Scientist: The target is 5-keto-4-deoxy-D-glucarate aldolase from Pseudomonadota: MAGHPGVGMAFKARLARGELLLGCNVRHSRTPEIGAILRDCGYSWLMLDNEHSPMTPHLGYDMALGALRAGLLPFARVRRNDEAEIASWLTNGALGVVVPHVNSTDEARRASRAAKYPPQGTLSVPGSIPQFGYGIPLAEASRRFNEESVTMLMIESEAAVEAVEDIAAVPGADVLFVGSSDLVFDMGLPGGYDHPRYVGALERIASAARAHGKGFGVGGVGRDAQWEAVLALGAQVVLTENDLSMLVNRARERSAFFAALAQRRPPPQT

The starting minibinder is: RRADELSDEELEAIVLKKIKLFAGDEDPDNFDFEFYVSGEGDDYFGIEVKLFNKKTNKFNLIEFSVPDD

Computed backbone of the complex, before any changes:
């Protein structure tokens, strides 16, 4: 393993090349193996979603480390822009953080600084940095963490869109990530995801990200028909769907398949 | 503001608006739904919606938060 790029460096290199990076919103699965499962399905990252589906911290940390060992970048979505919550995830196994509701440059700076060890930020150095094992000095592990960790700032309000060029300029912010469901709701748009104001907001966010060398990500597009246009705008970091929806929809397809077969078989003989 | 300060009627109105936005041109009456207030803490709340399309037989888990402004 020595001499190979880490998961975070690989993610950042692919981002710089303009590659599509698929992620899953992990809402329901509680196995450390979820990362390996998603990796074998073509995914590059996952989000442990604590904004809407909190899990016990111990289990969440094990899931993050399991994903990292499988080669997926483990993000935690924190419930709010809170230094203690960001620190708990990043010191215990996550290699990325998704910060919701970032509406100003000051909020972007707070989040970005909370996600890095000194001198780049305010993250308190723990007794070990588990993402890189237990055999390297803490000073080296913390420097490596600062190089490899990925900070995603959610743009999900009109206020955030109006500030997006300044947010994009913040050092340590790696990806501008559009929460489309909340953005469309905040804008009050009927039909939402093809509306010119939403598309215009995406274009503005994408342009800001490019101008500052940042990634552009999108999630929460509620209708599959709109994804082609969203990708054409340059979305790279894509949150495709949550795990519960994938499970339920596939299970319903399978049960419908067998129900149809049962309708075609001969009735039981009397 | 906070989901726990809203009446059941106010919460349902917010959810129905979200469903209409999700549905687009599709009839919102094609959907069965359940919703819950999710999260904890003083400044945190969200709404989770389990949405079943009766016409297509498709399930969606949709969610949103109500930010403190």
């Amino acid at each position: 393993m020595a001499g190979h790029p880490g998961v975070g460096m690989a993610f950042k290199a692919r981002l710089a090349r303009g590659e599509l990076l698929l992620g899953c919103n992990v809402r329901h699965s509680r196995t450390p193996e979820i990362g390996a499962i998603l990796r074998d399905c073509g995914y590059s990252w996952l989000m442990l979603d604590n904004e809407h589906s909190p899990m016990t911290p111990h289990l969440g940390y094990d899931m993050a480390l399991g994903a990292l060992r499988a080669g997926l970048l483990p993000f935690a979505r924190v419930r709010r822009n809170d230094e203690a919550e960001i620190a708990s995830w990043l010191t215990n196994g996550a290699l990325g953080v998704v910060v919701p509701h970032v509406n100003s440059t000051d909020e972007a700076r707070r989040a970005s600084r909370a996600a890095k060890y000194p001198p780049q930020g305010t993250l308190s150095v723990p007794g070990s940095i588990p993402q890189f094992g237990y055999g390297i000095p803490l000073a080296e592990a913390s420097r490596r963490f600062n190089e490899e960790s990925v900070t995603m700032l959610m743009i999900e309000s009109e206020a955030a869109v109006e500030a997006v060029e300044d947010i994009a300029a913040v050092p340590g912010a790696d990806v501008l990530f559009v929460g489309s469901s909340d953005l469309v709701f905040d804008m009050g748009l009927p039909g939402g995801y093809d509306h010119p104001r939403y598309v215009g907001a995406l274009e503005r966010i994408a342009s800001a990200a490019r101008a500052h060398g940042k990634g552009f990500g999108v999630g929460g597009v509620g209708r599959d028909a709109q994804w082609e246009a969203v990708l054409a705008l340059g979305a790279q970091v894509v949150l495709t769907e949550n795990d519960l929806s994938m499970l339920v929809n596939r299970a319903r397809e399978r049960s419908a398949f067998f129900a149809a077969l049962a309708q075609r078989r001969p009735p039981p003989q009397t | 503001r906070r989901a726990d300060e809203l009446s059941d009627e106010e919460l349902e109105a917010i959810v129905l608006k979200k469903i209409k936005l999700f549905a687009g041109d599709e009839d919102p009456d094609n959907f069965d739904f359940e919703f819950y207030v999710s999260g904890e803490g003083d400044d945190y709340f969200g709404i989770e919606v389990k949405l079943f399309n009766k016409k297509t037989n498709k399930f969606n888990l949709i969610e949103f938060s109500v930010p403190d402004d």

All structures and outcomes here come from computation, with nothing measured experimentally.

What does F22W/A23Q/N57Q do?

Colleague: Predicted binding is essentially unchanged. The binder gains bulk at positions 22 and 23 in its helix and a longer amide at 57 in its third strand. Neither version docks in a reliable position, so there are no contacts to interpret.

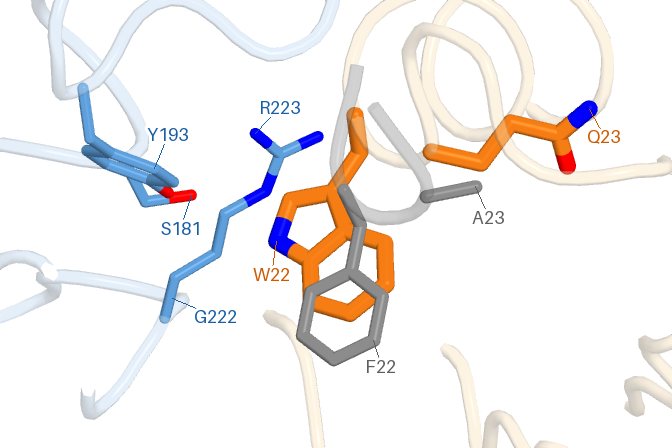
F22W and A23Q near target Ser181, Tyr193, Gly222 and Arg223, with old side chains gray, new ones orange and target residues blue. Only one of the repeated predictions is pictured each time, with dashes for its possible hydrogen bonds; only those that persist from model to model count as bonds in the text.

Scientist: And E48A/K58T/E63D?

Colleague: It scores below the starting design. Two charges disappear from the binder's second and third strands and an acid is shortened, but with placement still uncertain, the cause is unclear.

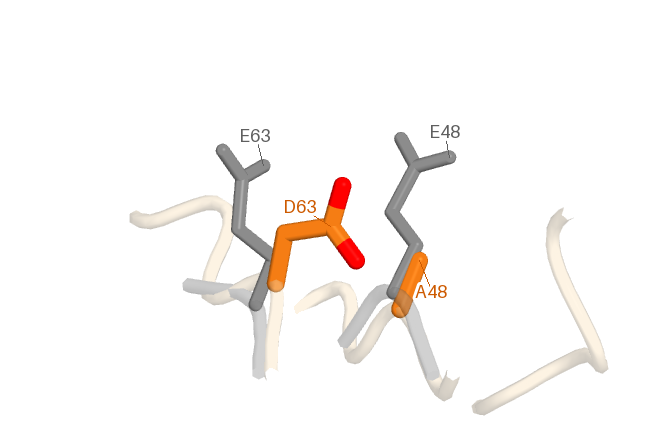
E63D and E48A, with the old binder laid onto the new pose and no target residue close enough to draw.

Scientist: How about L21W/F64Q?

Colleague: Computed binding stays about level. The helix gains an aromatic ring and the third strand loses one, again without a dependable pose. We keep the starting design.

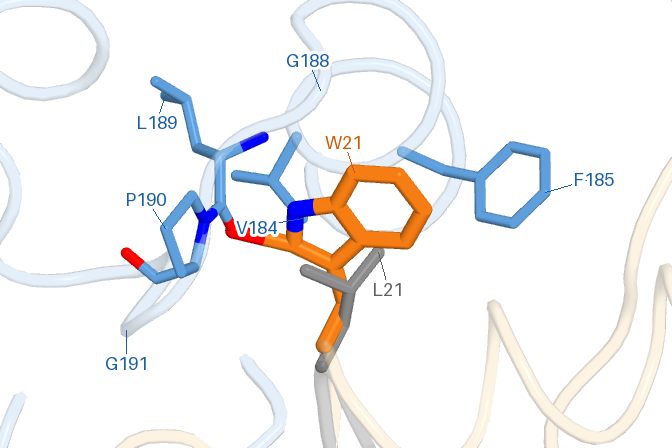
L21W beside target Val184, Phe185, Gly188, Leu189, Pro190 and Gly191.

Scientist: What happens with E9D/K18M/G41T?

Colleague: It comes out far ahead in the prediction and becomes the best design so far. There is now a defined pose. Met18 in the helix rests against the target's Ser181 and Phe185, Thr41 in a loop leans on target Arg80, and Asp9 makes no lasting contact. Methionine plausibly suits that phenyl ring better than charged lysine, though no single replacement can be credited.

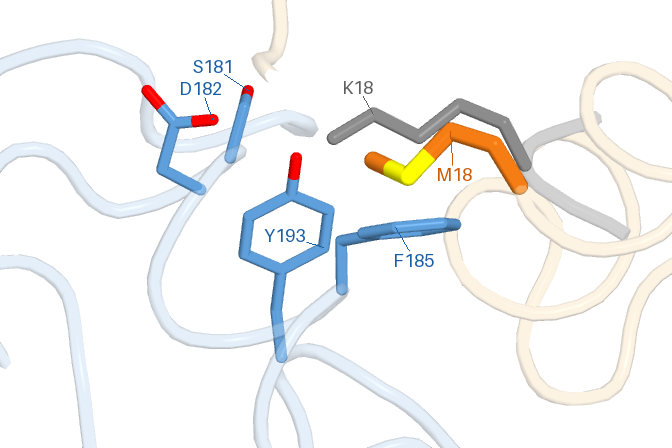
K18M with target Ser181, Asp182, Phe185 and Tyr193.

Scientist: From there, what about E48D/I62G?

Colleague: Predicted binding is reduced. Asp48 in the second strand keeps the salt bridge Glu48 makes to target Arg27, and Ile62 in the third only grazes target Ser181 to begin with. However, the binder's Ile14, Met18 and Leu21 each lose a contact, while its Phe64 gains Ser181. Glycine may loosen the strand and unsettle the helix.

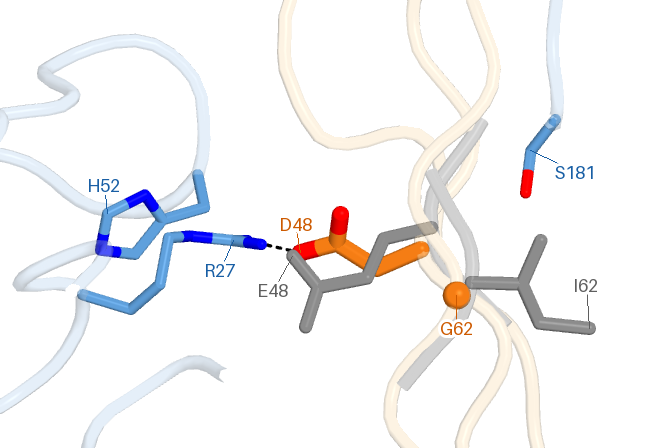
E48D and I62G with target Arg27, His52 and Ser181.

Scientist: And F59M/S65I, both in the third strand?

Colleague: That pair is expected to hurt. Phe59 covers the target's Leu244, Ser245 and Val248, whereas methionine misses Leu244. Ile65 still touches target His101 but cannot make serine's hydrogen bonds to it and to target Glu51. Backbone hydrogen bonds survive at both positions, so the side-chain losses are the likelier cost.

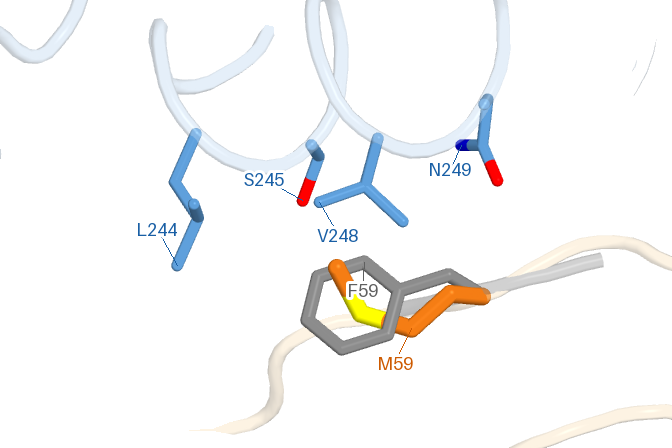
F59M with target Leu244, Ser245, Val248 and Asn249.

Scientist: What does F64L/S65K give?

Colleague: Computed binding goes down sharply, and the pose becomes unreliable. Phe64 normally lies against target Phe185, while Ser65 bonds to the target's Glu51, His101 and Asp182. A long lysine may not fit that polar site, though the leucine could contribute too.

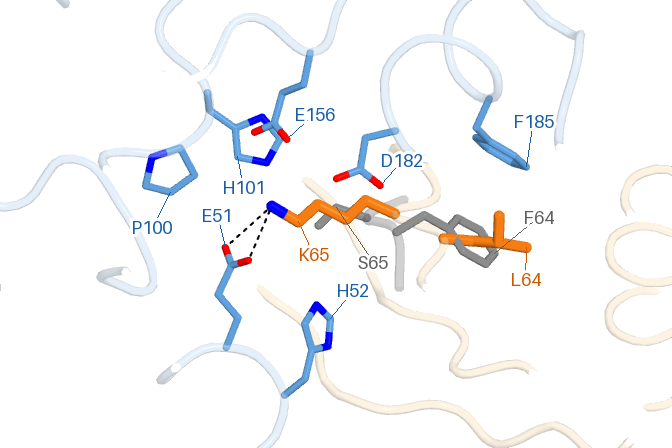
S65K and F64L with target Glu51, His52, Pro100, His101, Glu156, Asp182 and Phe185.

Scientist: How does G24D/S65G fare?

Colleague: It scores far below the best design so far. Asp24, in the loop after the helix, turns a glancing contact into a salt bridge with target Arg223. But Gly65 keeps only the backbone bond to target Asp182, and binder Ser38 stops packing against target His52. Every mutant lacking Ser65 has fallen behind, which suggests its hydroxyl matters, although it never changes alone.

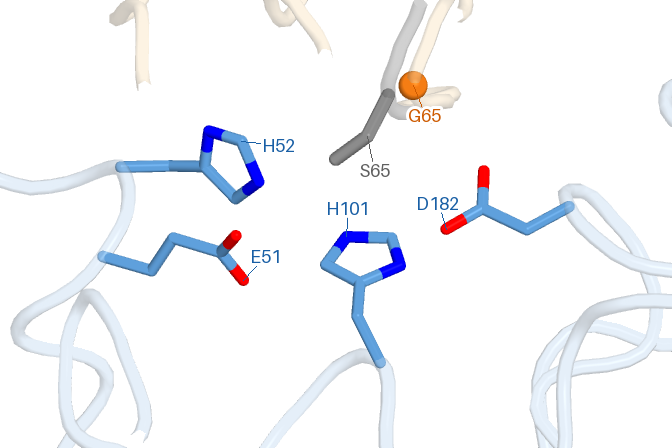
S65G with target Glu51, His52, His101 and Asp182.

Scientist: What about M18Y/F22G/E63P?

Colleague: This mutant falls far behind in the prediction. Tyr18 leaves the target's Ser181 and Phe185 for Pro190, Gly191 and Tyr193, and binder Leu21 also slides off its hydrophobic patch. Gly22 bonds to the backbone of target Gly191 but gives up phenylalanine's packing on Tyr193 and Gly222. Pro63 loses glutamate's links to target Asn25 and Arg27, and proline suits strands poorly. Any of these could be costly.

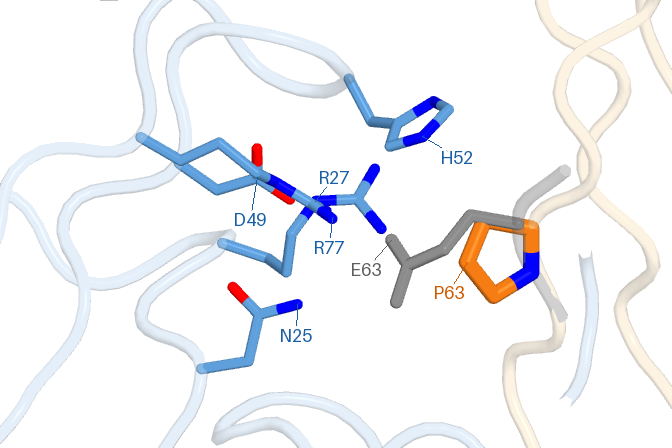
E63P with target Asn25, Arg27, Asp49, His52 and Arg77.

Scientist: And S38T/G46S?

Colleague: Predicted binding is greatly reduced, and the binder sits differently. Ser38 in the first strand hydrogen-bonds to target His52, which Gly46 in the second just brushes. Neither new residue holds a contact. Threonine's extra methyl might disturb the fit, but the two effects aren't separated here.

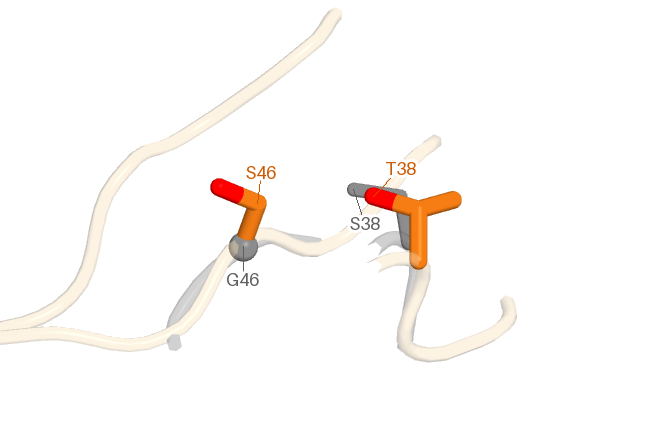
S38T and G46S, with the old binder laid onto the new pose and no target residue near enough to show.

Scientist: What comes of V49I/F52W, in the second strand?

Colleague: Computed binding goes up, making this the best design so far. Phe52 hardly reaches target Arg252, while Trp52 packs against it. A broad indole ring is a good partner for arginine's flat, charged end, which may explain the gain. Position 49 stays off the target, though isoleucine could act through the fold.

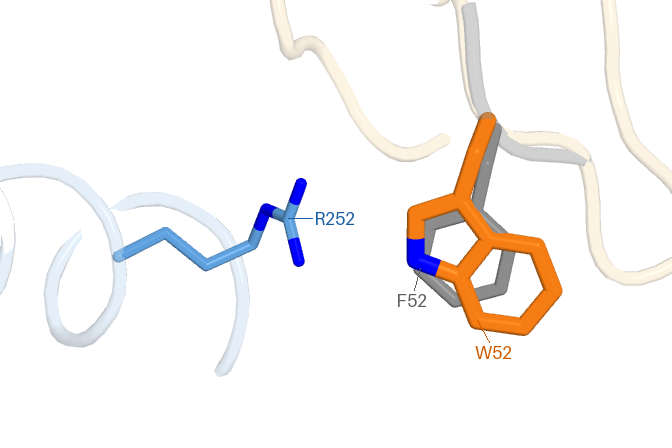
F52W with target Arg252.

Scientist: On that design, what does K50H/K58E do?

Colleague: Predicted binding is about the same, so neither is kept. His50 in the second strand skims target Leu244. Reversing the charge at 58 in the third removes a salt bridge to target Asp224 and most contact with Asn249. That bridge seems dispensable, or is offset by a new backbone bond from binder Asn57 to target Arg252.

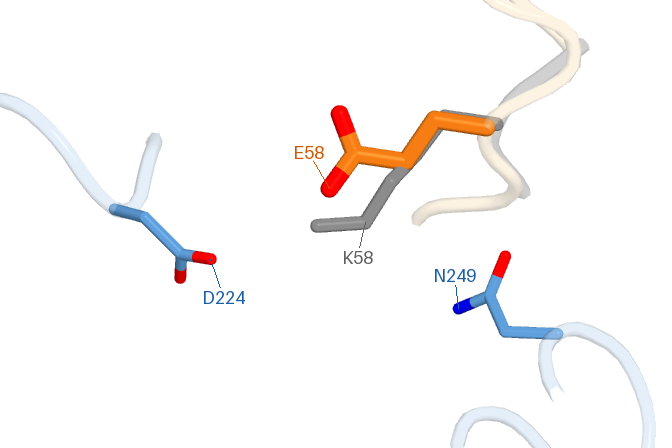
K58E with target Asp224 and Asn249.

Scientist: And Y44H/K58H?

Colleague: It scores level with the best design so far. His44 in the second strand still packs against target His101, without tyrosine's hydrogen bond to Asn103. His58 trades the salt bridge for a hydrogen bond to target Asn249. Both positions appear tolerant.

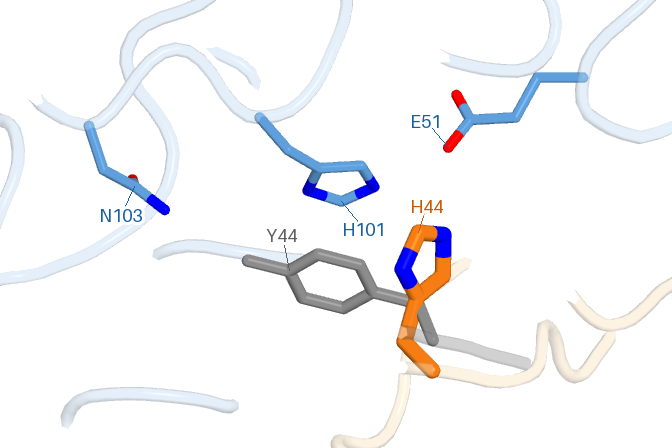
Y44H with target Glu51, His101 and Asn103.

Scientist: How about Y44F/E63N?

Colleague: The prediction hardly moves. Phe44 keeps a ring on target His101, so the hydroxyl looks optional. Glu63 forms salt bridges with target Arg27 and Arg77 but sits near the like-charged Asp49. Neutral Asn63 hydrogen-bonds to Arg27 and stays against target His52, so lost attraction and relieved repulsion may cancel.

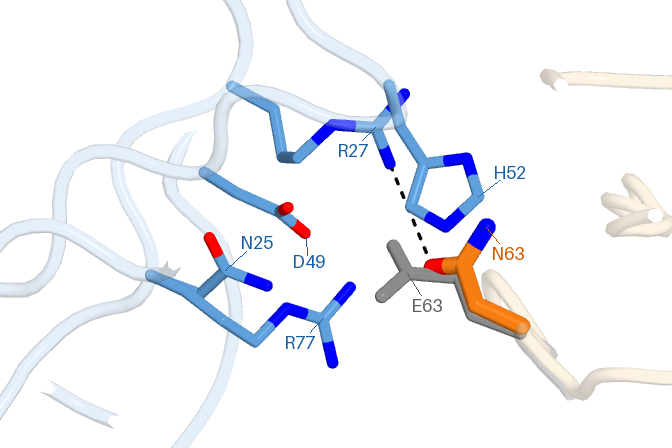
E63N with target Asn25, Arg27, Asp49, His52 and Arg77.

Scientist: What about E63G/F64L?

Colleague: It comes out behind in the prediction. Gly63 has no side chain to reach the target's arginines. Leu64 keeps target Phe185 but loses Asp182, and binder Val66 comes off Phe185. Since a pose survives with Leu64, lysine looks the likelier disruptor in F64L/S65K, though the background differs.

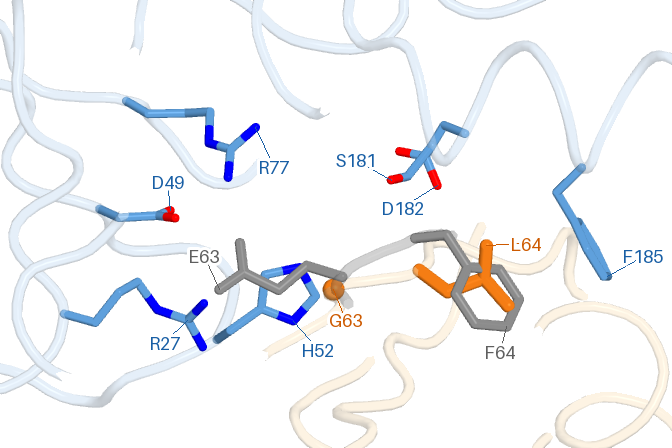
E63G and F64L with target Arg27, Asp49, His52, Arg77, Ser181, Asp182 and Phe185.

Scientist: And L6Y/W52T?

Colleague: Computed binding drops steeply, leaving no trustworthy pose. Leu6, in a loop near the binder's start, has no stable target contact, whereas Trp52 lies against target Arg252. Small threonine probably cannot stand in for that ring, but tyrosine might also disturb the fold.

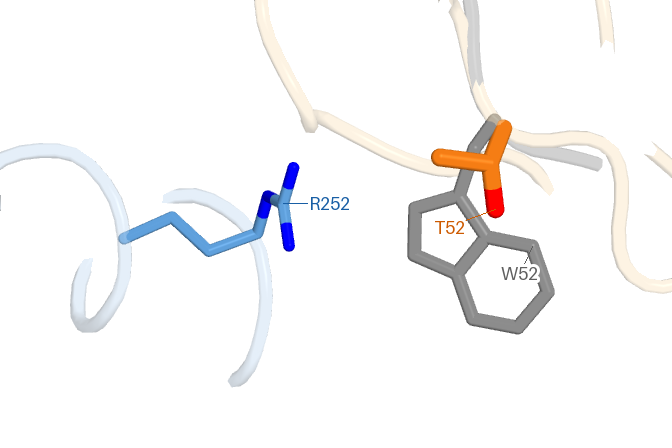
W52T with target Arg252, the mutant laid onto the earlier design's pose.

Scientist: What does G46S/D68I do?

Colleague: Predicted binding is improved, and both replacements are kept. The contacts don't explain it: neither Ser46 nor Ile68, in the end loop, steadily touches the target, and the binder loses Tyr44's bond to target Asn103 and Phe64's packing on Asp182. Ser46 being acceptable here does point toward S38T as the trouble in their earlier pairing.

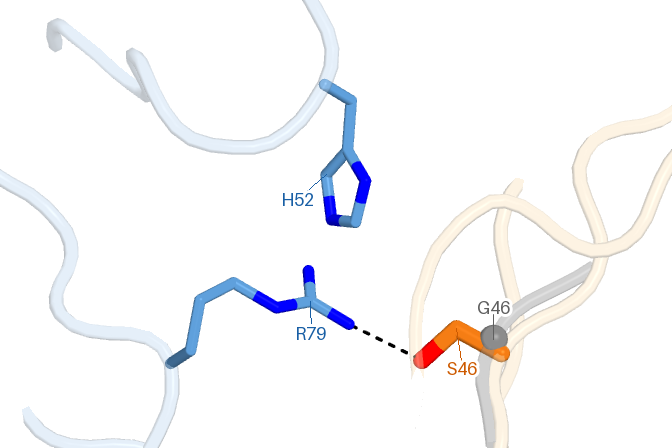
G46S with target His52 and Arg79.

Scientist: Which design is best overall?

Colleague: That one, carrying E9D/K18M/G41T/G46S/V49I/F52W/D68I. It scores far above the start and has a confidently predicted interface. Its sequence is: RRADELSDDELEAIVLKMIKLFAGDEDPDNFDFEFYVSGETDDYFSIEIKLWNKKTNKFNLIEFSVPID

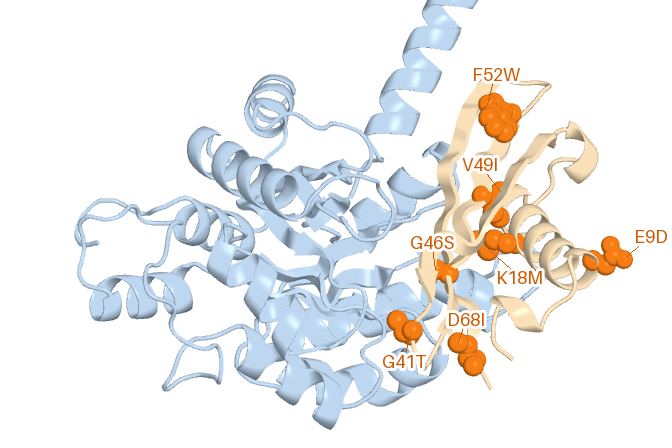
The final complex, with the target pale blue, the binder pale orange and side chains that differ from the start as orange spheres.

Scientist: So what does this target want from a binder?

Colleague: The predictions favor hydrophobic side chains around the target's Phe185, supplied by the binder's Ile14, Met18, Leu21, Phe64 and Val66. Binder Phe22 rests on target Gly222 and Arg223, and Phe59 and Leu61 cover the patch around target Leu244. A large aromatic at binder position 52 is favored too, although its contact with target Arg252 doesn't persist in the final model.

The polar sites seem to prefer small serines, with binder Ser65 by target His101 and Asp182, and Ser38 by target His52. Binder Glu48 supplies an acid for target Arg27. Position 63 accepts glutamate or asparagine, 44 takes several rings, and 58 tolerates either charge.

The predictions argue against replacing those serines, shrinking the aromatics at 22, 52, 59 or 64, and putting glycine or proline in the third strand. Because the replacements all come in groups, each of these preferences remains an inference.